The target was ribonuclease H: MTDSTRYVVATDGACKGNPGPTGWAWVGEDGHWAAGALPVGTNNIGELLGLLKAIEDHPDIAHLVVQADSKYAIDTYTSWMDAHRRRGWKTSTGAPTKNRDLLEQLIAARDARRASGLPDVELEHVRGHRGHVLNEWADERAVRAAEHAAKGTASAWSSLSGHHDRLDVSDAPRKRR

The starting design was a 71-residue minibinder: SIDPEYLFMDLTEFMNDNRPKNGKETVDVGRQFKREKGSDLVILVFLRFVKDRLTKEEIEDARPYYPEIYQ

The two are predicted to dock like this:
């Protein structure tokens, strides 16, 4: 647990089909990680869940840096979730905004940090397959989680405690010494 | 009436969800979005999306399937 310094975490999501079995993950620079799965989601849901869980699982980190290869997730967190709320949760043509519940959870996660006196998370866009090892490990975990959802098996994994079968993934990075 | 900036946001969210892998798929997804929205403004925001979000390679890949990109 890092409580007063900079901590870097990468996030990713995966979806088999669209809609279909969906996974999400985050991987921190110290080798901690979490992943989860949904029986049915979308590409957007997977990416937003990875971001949400990265924020929720680090409630005491003052300088939390979240790396994502999804400009959509970044735009949503920094601007679009508030825009949807300001317009009353309607799309441009008046239909209900998709994923409203998840967007409300993202707003709540941001607001919880503010209520605790913490700065907002810092988002960094990283490009996949450009030597961003944390992103590659997050992608691997999200993909494996989505595969488990497709088979109807376990739906939650973490480096901190194993509740279910091991996720078949590469070892995550070790904390720097 | 429809706000073009908000329609652009909706298109971008739709594109990310459908995950087109190349220019041809981008055109196919854009046409699906236009059918669902039923608005002539979709043409304008789609051209903006192409210019702002696609690489030159993806744009050239789309050209045979949507010649209006170069209008």
């Amino acid at each position: 647990m890092t409580d007063s310094t900079r901590y870097v975490v990468a996030t990713d999501g995966a979806c088999k089909g669209n809609p279909g079995p969906t996974g999400w993950a985050w991987v921190g620079e110290d080798g901690h990680w979490a992943a989860g799965a949904l029986p049915v989601g979308t590409n957007n849901i997977g990416e937003l869940l990875g971001l949400l869980k990265a924020i929720e699982d680090h409630p005491d980190i003052a300088h939390l840096v979240v790396q994502a290869d999804s400009k959509y997730a970044i735009d949503t967190y920094t601007s679009w979730m508030d825009a949807h709320r300001r317009r009353g949760w309607k799309t441009s043509t008046g239909a209900p905004t998709k994923n409203r519940d998840l967007l409300e959870q993202l707003i709540a996660a941001r607001d919880a940090r503010r209520a605790s006196g913490l700065p907002d998370v810092e988002l960094e866009h990283v490009r996949g397959h450009r030597g961003h090892v944390l992103n590659e490990w997050a992608d691997e975990r999200a993909v494996r989680a989505a595969e488990h959802a497709a088979k109807g098996t376990a739906s939650a994994w973490s480096s901190l405690s194993g509740h279910h079968d091991r996720l078949d993934v590469s070892d995550a990075p070790r904390k720097r010494r | 009436s429809i706000d073009p900036e908000y329609l652009f946001m909706d298109l971008t969210e739709f594109m990310n969800d459908n995950r087109p892998k190349n220019g041809k798929e981008t055109v196919d997804v854009g046409r699906q979005f236009k059918r669902e929205k039923g608005s002539d403004l979709v043409i304008l925001v789609f051209l903006r999306f192409v210019k702002d979000r696609l690489t030159k390679e993806e744009i050239e890949d789309a050209r045979p399937y949507y010649p209006e990109i170069y209008q």

All structures and outcomes here were computed, so the rankings reflect predicted interface scores rather than measured affinities.

The first mutant changed the binder's E to K at position 13 and R to P at position 19, and it was far inferior to the starting design by the score. E13, on the first helix, had rested against the target's Y72 and W80 and hydrogen-bonded to its H84 and N44. R19, in the following loop, had formed a salt bridge with target E47. The mutant could not be placed reliably on the target. Either the charge reversal or the rigid, uncharged proline could have been responsible, and the start remained the working design.

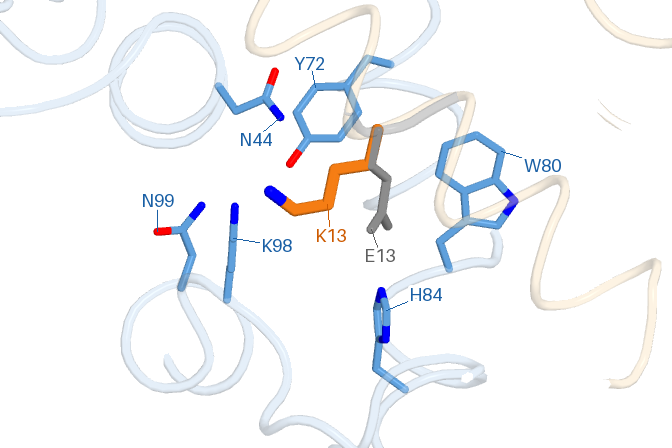
E to K at position 13, overlaid on the earlier pose, with the old side chain in gray, the new one in orange and target residues including Y72, W80 and H84 in blue. Only one of the repeated predictions is pictured each time, with dashes for its possible hydrogen bonds; some don't hold up in repeat predictions, and the text doesn't count them.

Next came I to S at position 2 with N to A at position 18, a pair that also scored as far inferior. The binder's I2 had only grazed target S92 and T93, and its N18 had made little contact with the target's own N18. Such faint contacts did not explain why the prediction no longer settled on a binding arrangement.

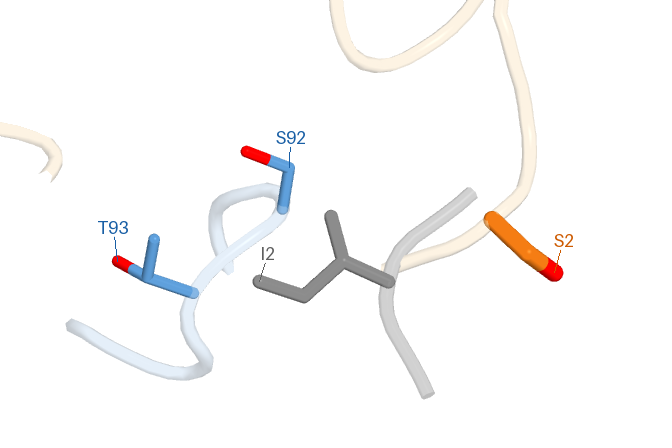
I to S at position 2, beside target S92 and T93.

Combining R to L at position 19 with K to I at position 37 gave an inferior score. R19 had paired with target E47, while K37, on the second helix, had hydrogen-bonded to target T93. Neither hydrocarbon side chain could supply those polar interactions, but with two mutations and no dependable model of the complex, the cause stayed open.

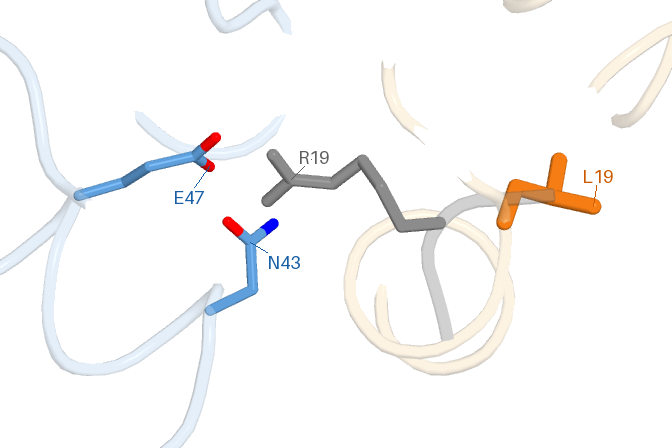
R to L at position 19, with target N43 and E47.

A mutant carrying I to L at position 2 and N to H at position 16 was inferior by the score. N16 had hydrogen-bonded to the target's N44 and E47. Histidine kept the bond to N44 and added one to target S70, but merely leaned against E47. L2 settled onto target T93, while the binder's K37 lost its hydrogen bond there. The new contacts apparently did not make up for the lost ones.

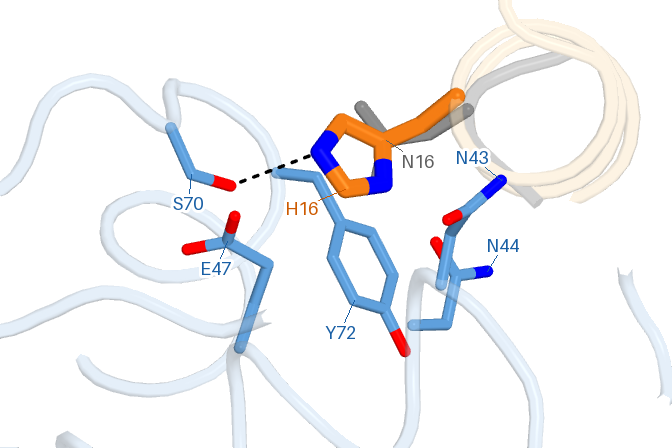
N to H at position 16, among target N43, N44, E47, S70 and Y72.

With E to Y at position 13 and K to R at position 37, the score was again inferior. Tyrosine kept the backbone hydrogen bond to target N44 and lay against target Y72 and K98, but gave up glutamate's contacts with W80 and H84. R37 only brushed target T93, where lysine had made a hydrogen bond. These losses may have outweighed a new bond from the binder's R19 to target N43.

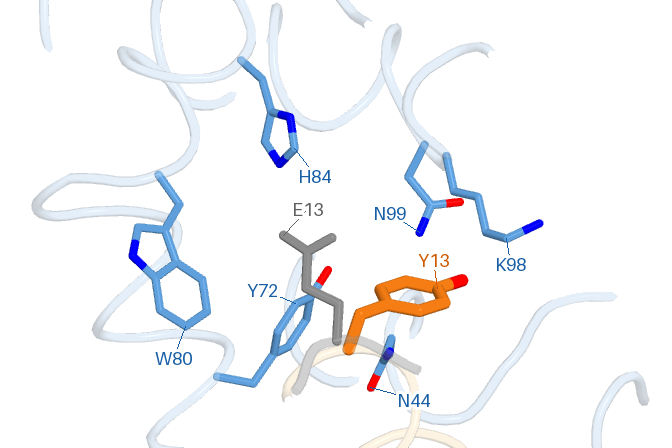
E to Y at position 13, with target residues including Y72, W80, H84 and K98.

Changing E to S at position 13 and R to Y at position 53 produced a mutant that was superior by the score. The small serine let go of target Y72, W80 and H84, but added a side-chain hydrogen bond to target N44 alongside the backbone one. On the third helix, Y53 replaced a salt bridge to target D75 with a hydrogen bond and also rested against target K71. Either change could have helped, and both were carried into the working design.

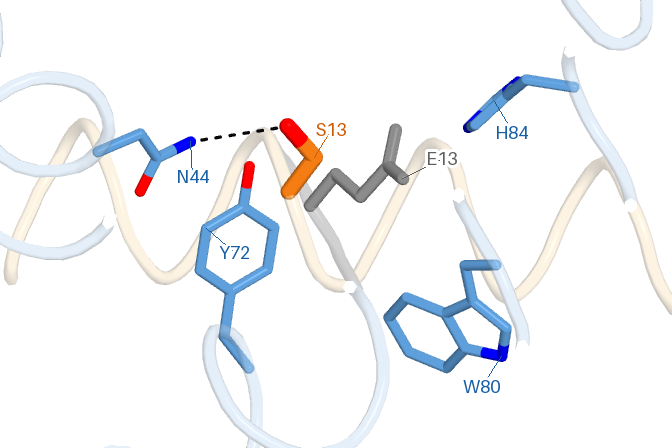
E to S at position 13, near target N44, Y72, W80 and H84.

The single mutation D to H at position 17 scored as far inferior to this new working design. D17 had sat in a dense web of hydrogen bonds with the target's N18, T42, N43 and N44, including the backbone of the last two. With histidine there, no trustworthy placement emerged. A compact carboxylate is well suited to accepting bonds from backbone NH groups, and a larger, mostly neutral ring probably could not reproduce that geometry.

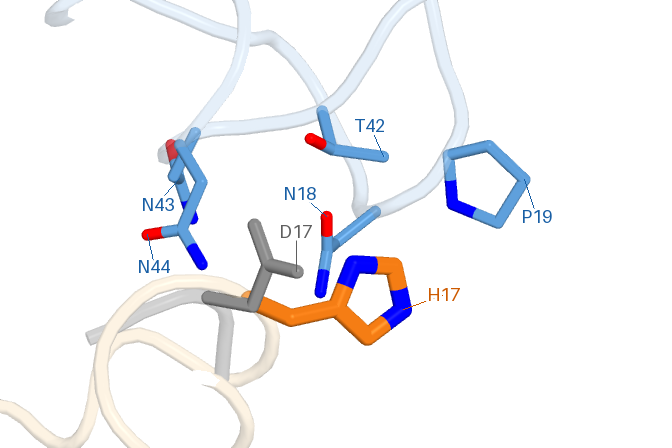
D to H at position 17, overlaid on the earlier pose, with target N18, P19, T42, N43 and N44.

Pairing I to V at position 2 with N to I at position 16 proved far inferior by the score. Position 2 stayed at the margin of the interface. I16, however, scarcely reached target N44, E47 and Y72, all of which asparagine had engaged, and the neighboring binder residue D17 lost its backbone bond to N44. The loss of a polar amide at position 16 seemed the likelier cause, though it was not tested alone.

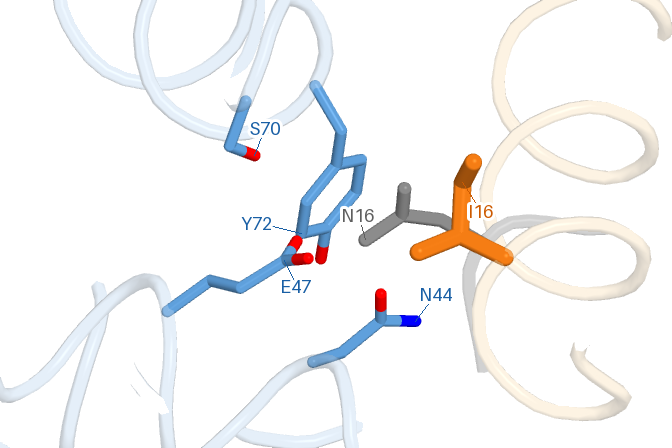
N to I at position 16, facing target N44, E47, S70 and Y72.

The next mutant, D to L at position 17 plus Y to D at position 53, had a far inferior score. Its position on the target was uncertain, so any explanation rested on the old contacts. Leucine's side chain could not accept the hydrogen bonds from target T42, N43 and N44, and aspartate at position 53 would have brought a negative charge near the target's acidic D75.

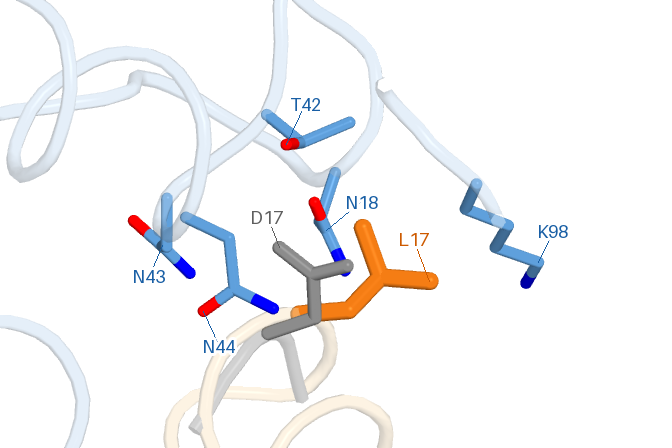
D to L at position 17, overlaid on the earlier pose, with target residues including T42, N43 and N44.

On its own, Y to R at position 53 was inferior by the score. Restoring the original arginine brought back the salt bridge with target D75 but removed the contact with target K71. This isolated one half of the earlier double mutation: with S13 in place, tyrosine was the preferred residue. Its ring plausibly suited the long side chain of K71 better than another positive charge did, while it could still hydrogen-bond to D75.

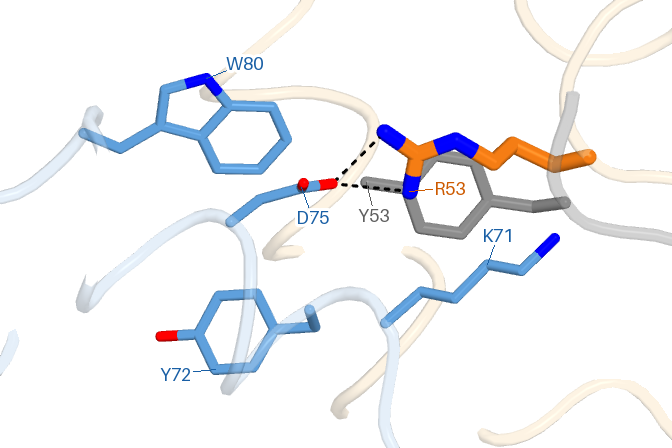
Y to R at position 53, with target K71, Y72, D75 and W80.

Mutating Y to K at position 6 left the binder far inferior by the score. Y6, early in the first helix, had nestled against the target's A83, R87 and S92, and the lysine mutant found no convincing way to dock. Trading a broad ring for a flexible, positive side chain next to R87 may have both cost packing and introduced repulsion.

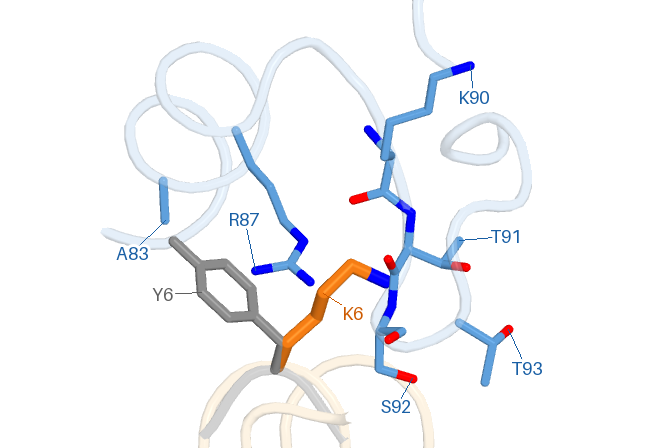
Y to K at position 6, overlaid on the earlier pose, with target residues including A83, R87 and S92.

F to M at position 8 together with D to Q at position 17 also scored as far inferior. F8 had lain against target W80, and D17 had held the stretch from target T42 to N44. The new complex was too uncertain to read. Glutamine can hydrogen-bond, but it is longer than aspartate and uncharged, which may have spoiled the fit. A cost from losing the F8 ring could not be excluded.

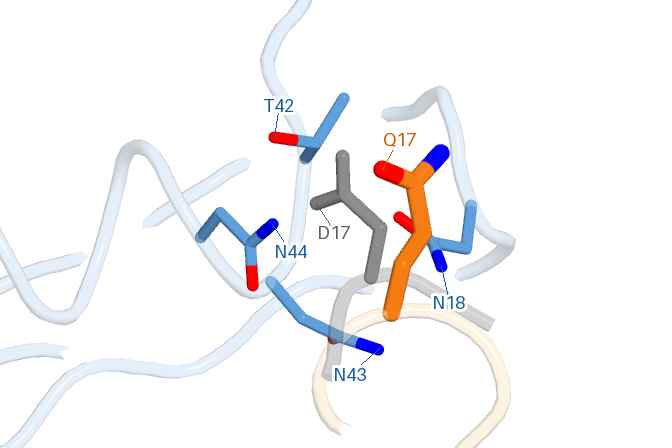
D to Q at position 17, beside target N18, T42, N43 and N44.

A mutant with Y to L at position 6 and R to K at position 19 came out superior by the score. L6 still packed against target R87 and S92, though no longer against A83. K19 preserved both of arginine's roles, touching target N43 and forming the salt bridge with target E47. The contacts offered no clear reason for the gain, and neither mutation could be credited separately. Both joined the working design.

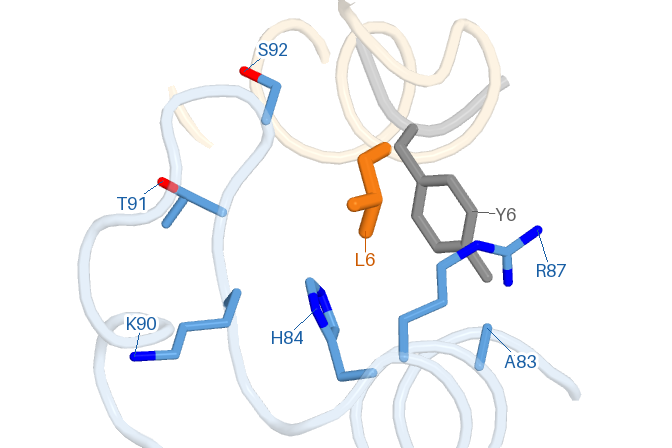
Y to L at position 6, with target residues including A83, R87 and S92.

L to E at position 6 then gave a far inferior score. Glutamate made a salt bridge with target R87 and a hydrogen bond to the backbone of target S92, and the binder's D52 gained a backbone bond to target K71. However, the binder's L7 and D10 both lost their hold on S92. Attractive new contacts had apparently come at the expense of more valuable neighboring ones. Taken with the lysine result, this suggested that position 6 was best left uncharged.

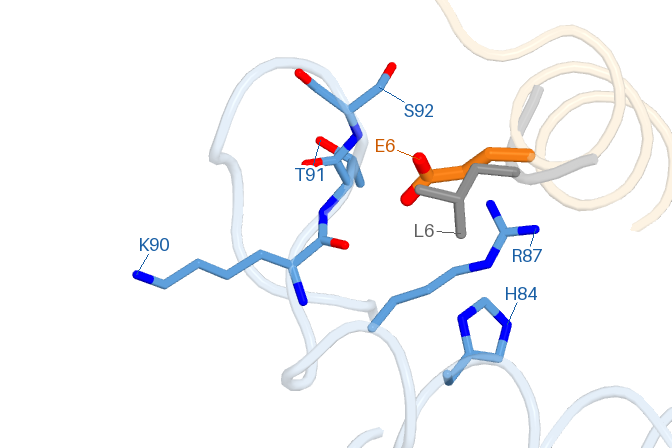
L to E at position 6, among target H84, R87, K90, T91 and S92.

The score for D to Y at position 3 with D to S at position 10 was far inferior too. D3 had formed a salt bridge with target R87, whereas tyrosine only skimmed target S92. D10 had touched target T91 and hydrogen-bonded to both the backbone and side chain of S92, but the shorter serine kept no consistent contact. The binder's L7 and K37 also came away from target S92 and T93, suggesting that the grip on this whole loop had loosened.

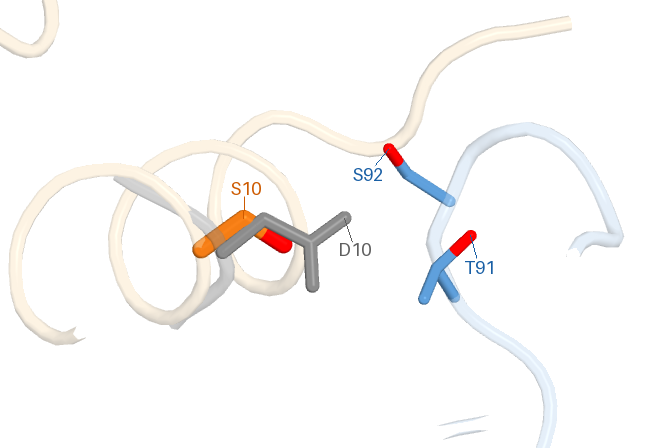
D to S at position 10, next to target T91 and S92.

Made alone, D to L at position 3 was inferior by the score. Leucine hardly reached target R87, and the salt bridge disappeared. No other contact changes accompanied it, so the charge pair in the binder's opening loop appeared to be useful in its own right.

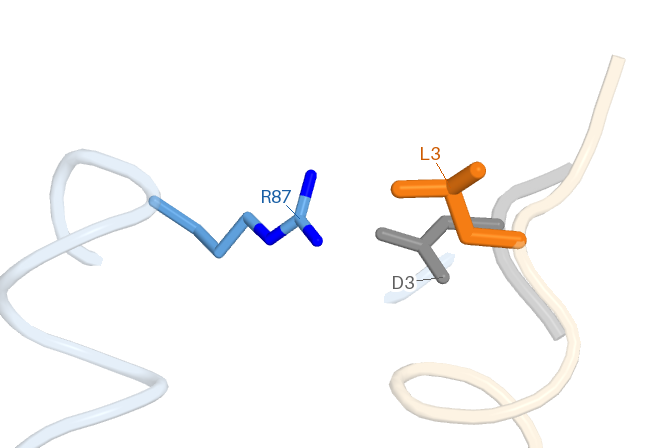
D to L at position 3, with target R87.

The mutation K to V at position 37 scored as superior and was kept. In the working design, lysine had simply rested against target T93, without the hydrogen bond seen at the start, and valine did the same. The contacts therefore did not explain the gain, although a short, branched side chain might have met threonine with less flexibility to lose.

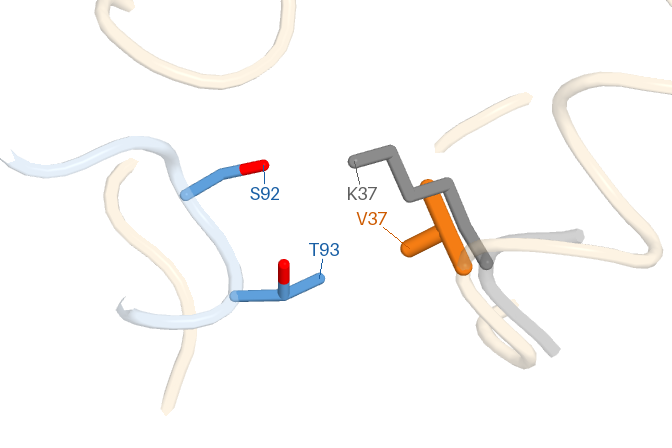
K to V at position 37, beside target S92 and T93.

The best design overall carried L6, S13, K19, V37 and Y53 in place of the starting residues. It was far superior to the start by the score, and its interface was predicted with confidence.

Its sequence was: SIDPELLFMDLTSFMNDNKPKNGKETVDVGRQFKREVGSDLVILVFLRFVKDYLTKEEIEDARPYYPEIYQ

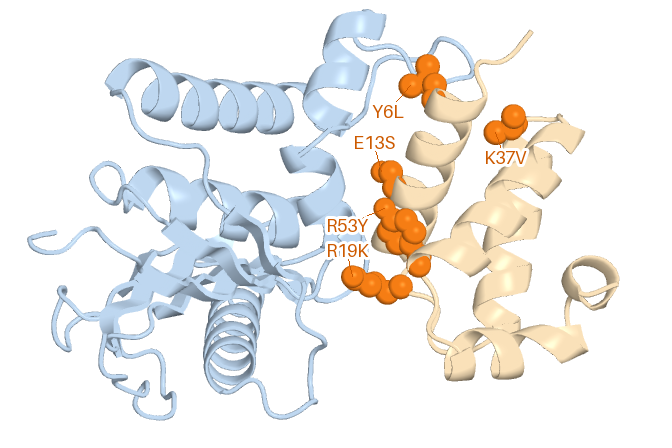
The whole final complex, with the target in pale blue, the binder in pale orange and the side chains that differ from the start as orange spheres.

Against this target, the predictions favored a first helix that presented short polar side chains to the region around target N44. The clearest preference was for aspartate at binder position 17, bonded to target T42, N43 and N44, since every mutant that replaced it was far inferior. Nearby, the binder's N16 bridged target N44 and E47, its S13 bonded to N44, and a positive residue at position 19 paired with E47. The evidence for those three came only from double mutants.

Along the rest of that helix, the favored model placed binder F8, M9 and T12 against target W80, and binder L7 and D10 against target S92. The predictions also preferred an acidic residue at position 3 for target R87, an uncharged packing residue such as leucine at position 6, valine over lysine at position 37 beside target T93, and tyrosine over arginine at position 53 beside target K71 and D75. They disfavored either charge at position 6, bulkier or nonpolar replacements in the hydrogen-bond network at positions 16 and 17, and changes that pulled binder D10 off target S92, even when a new salt bridge came in return.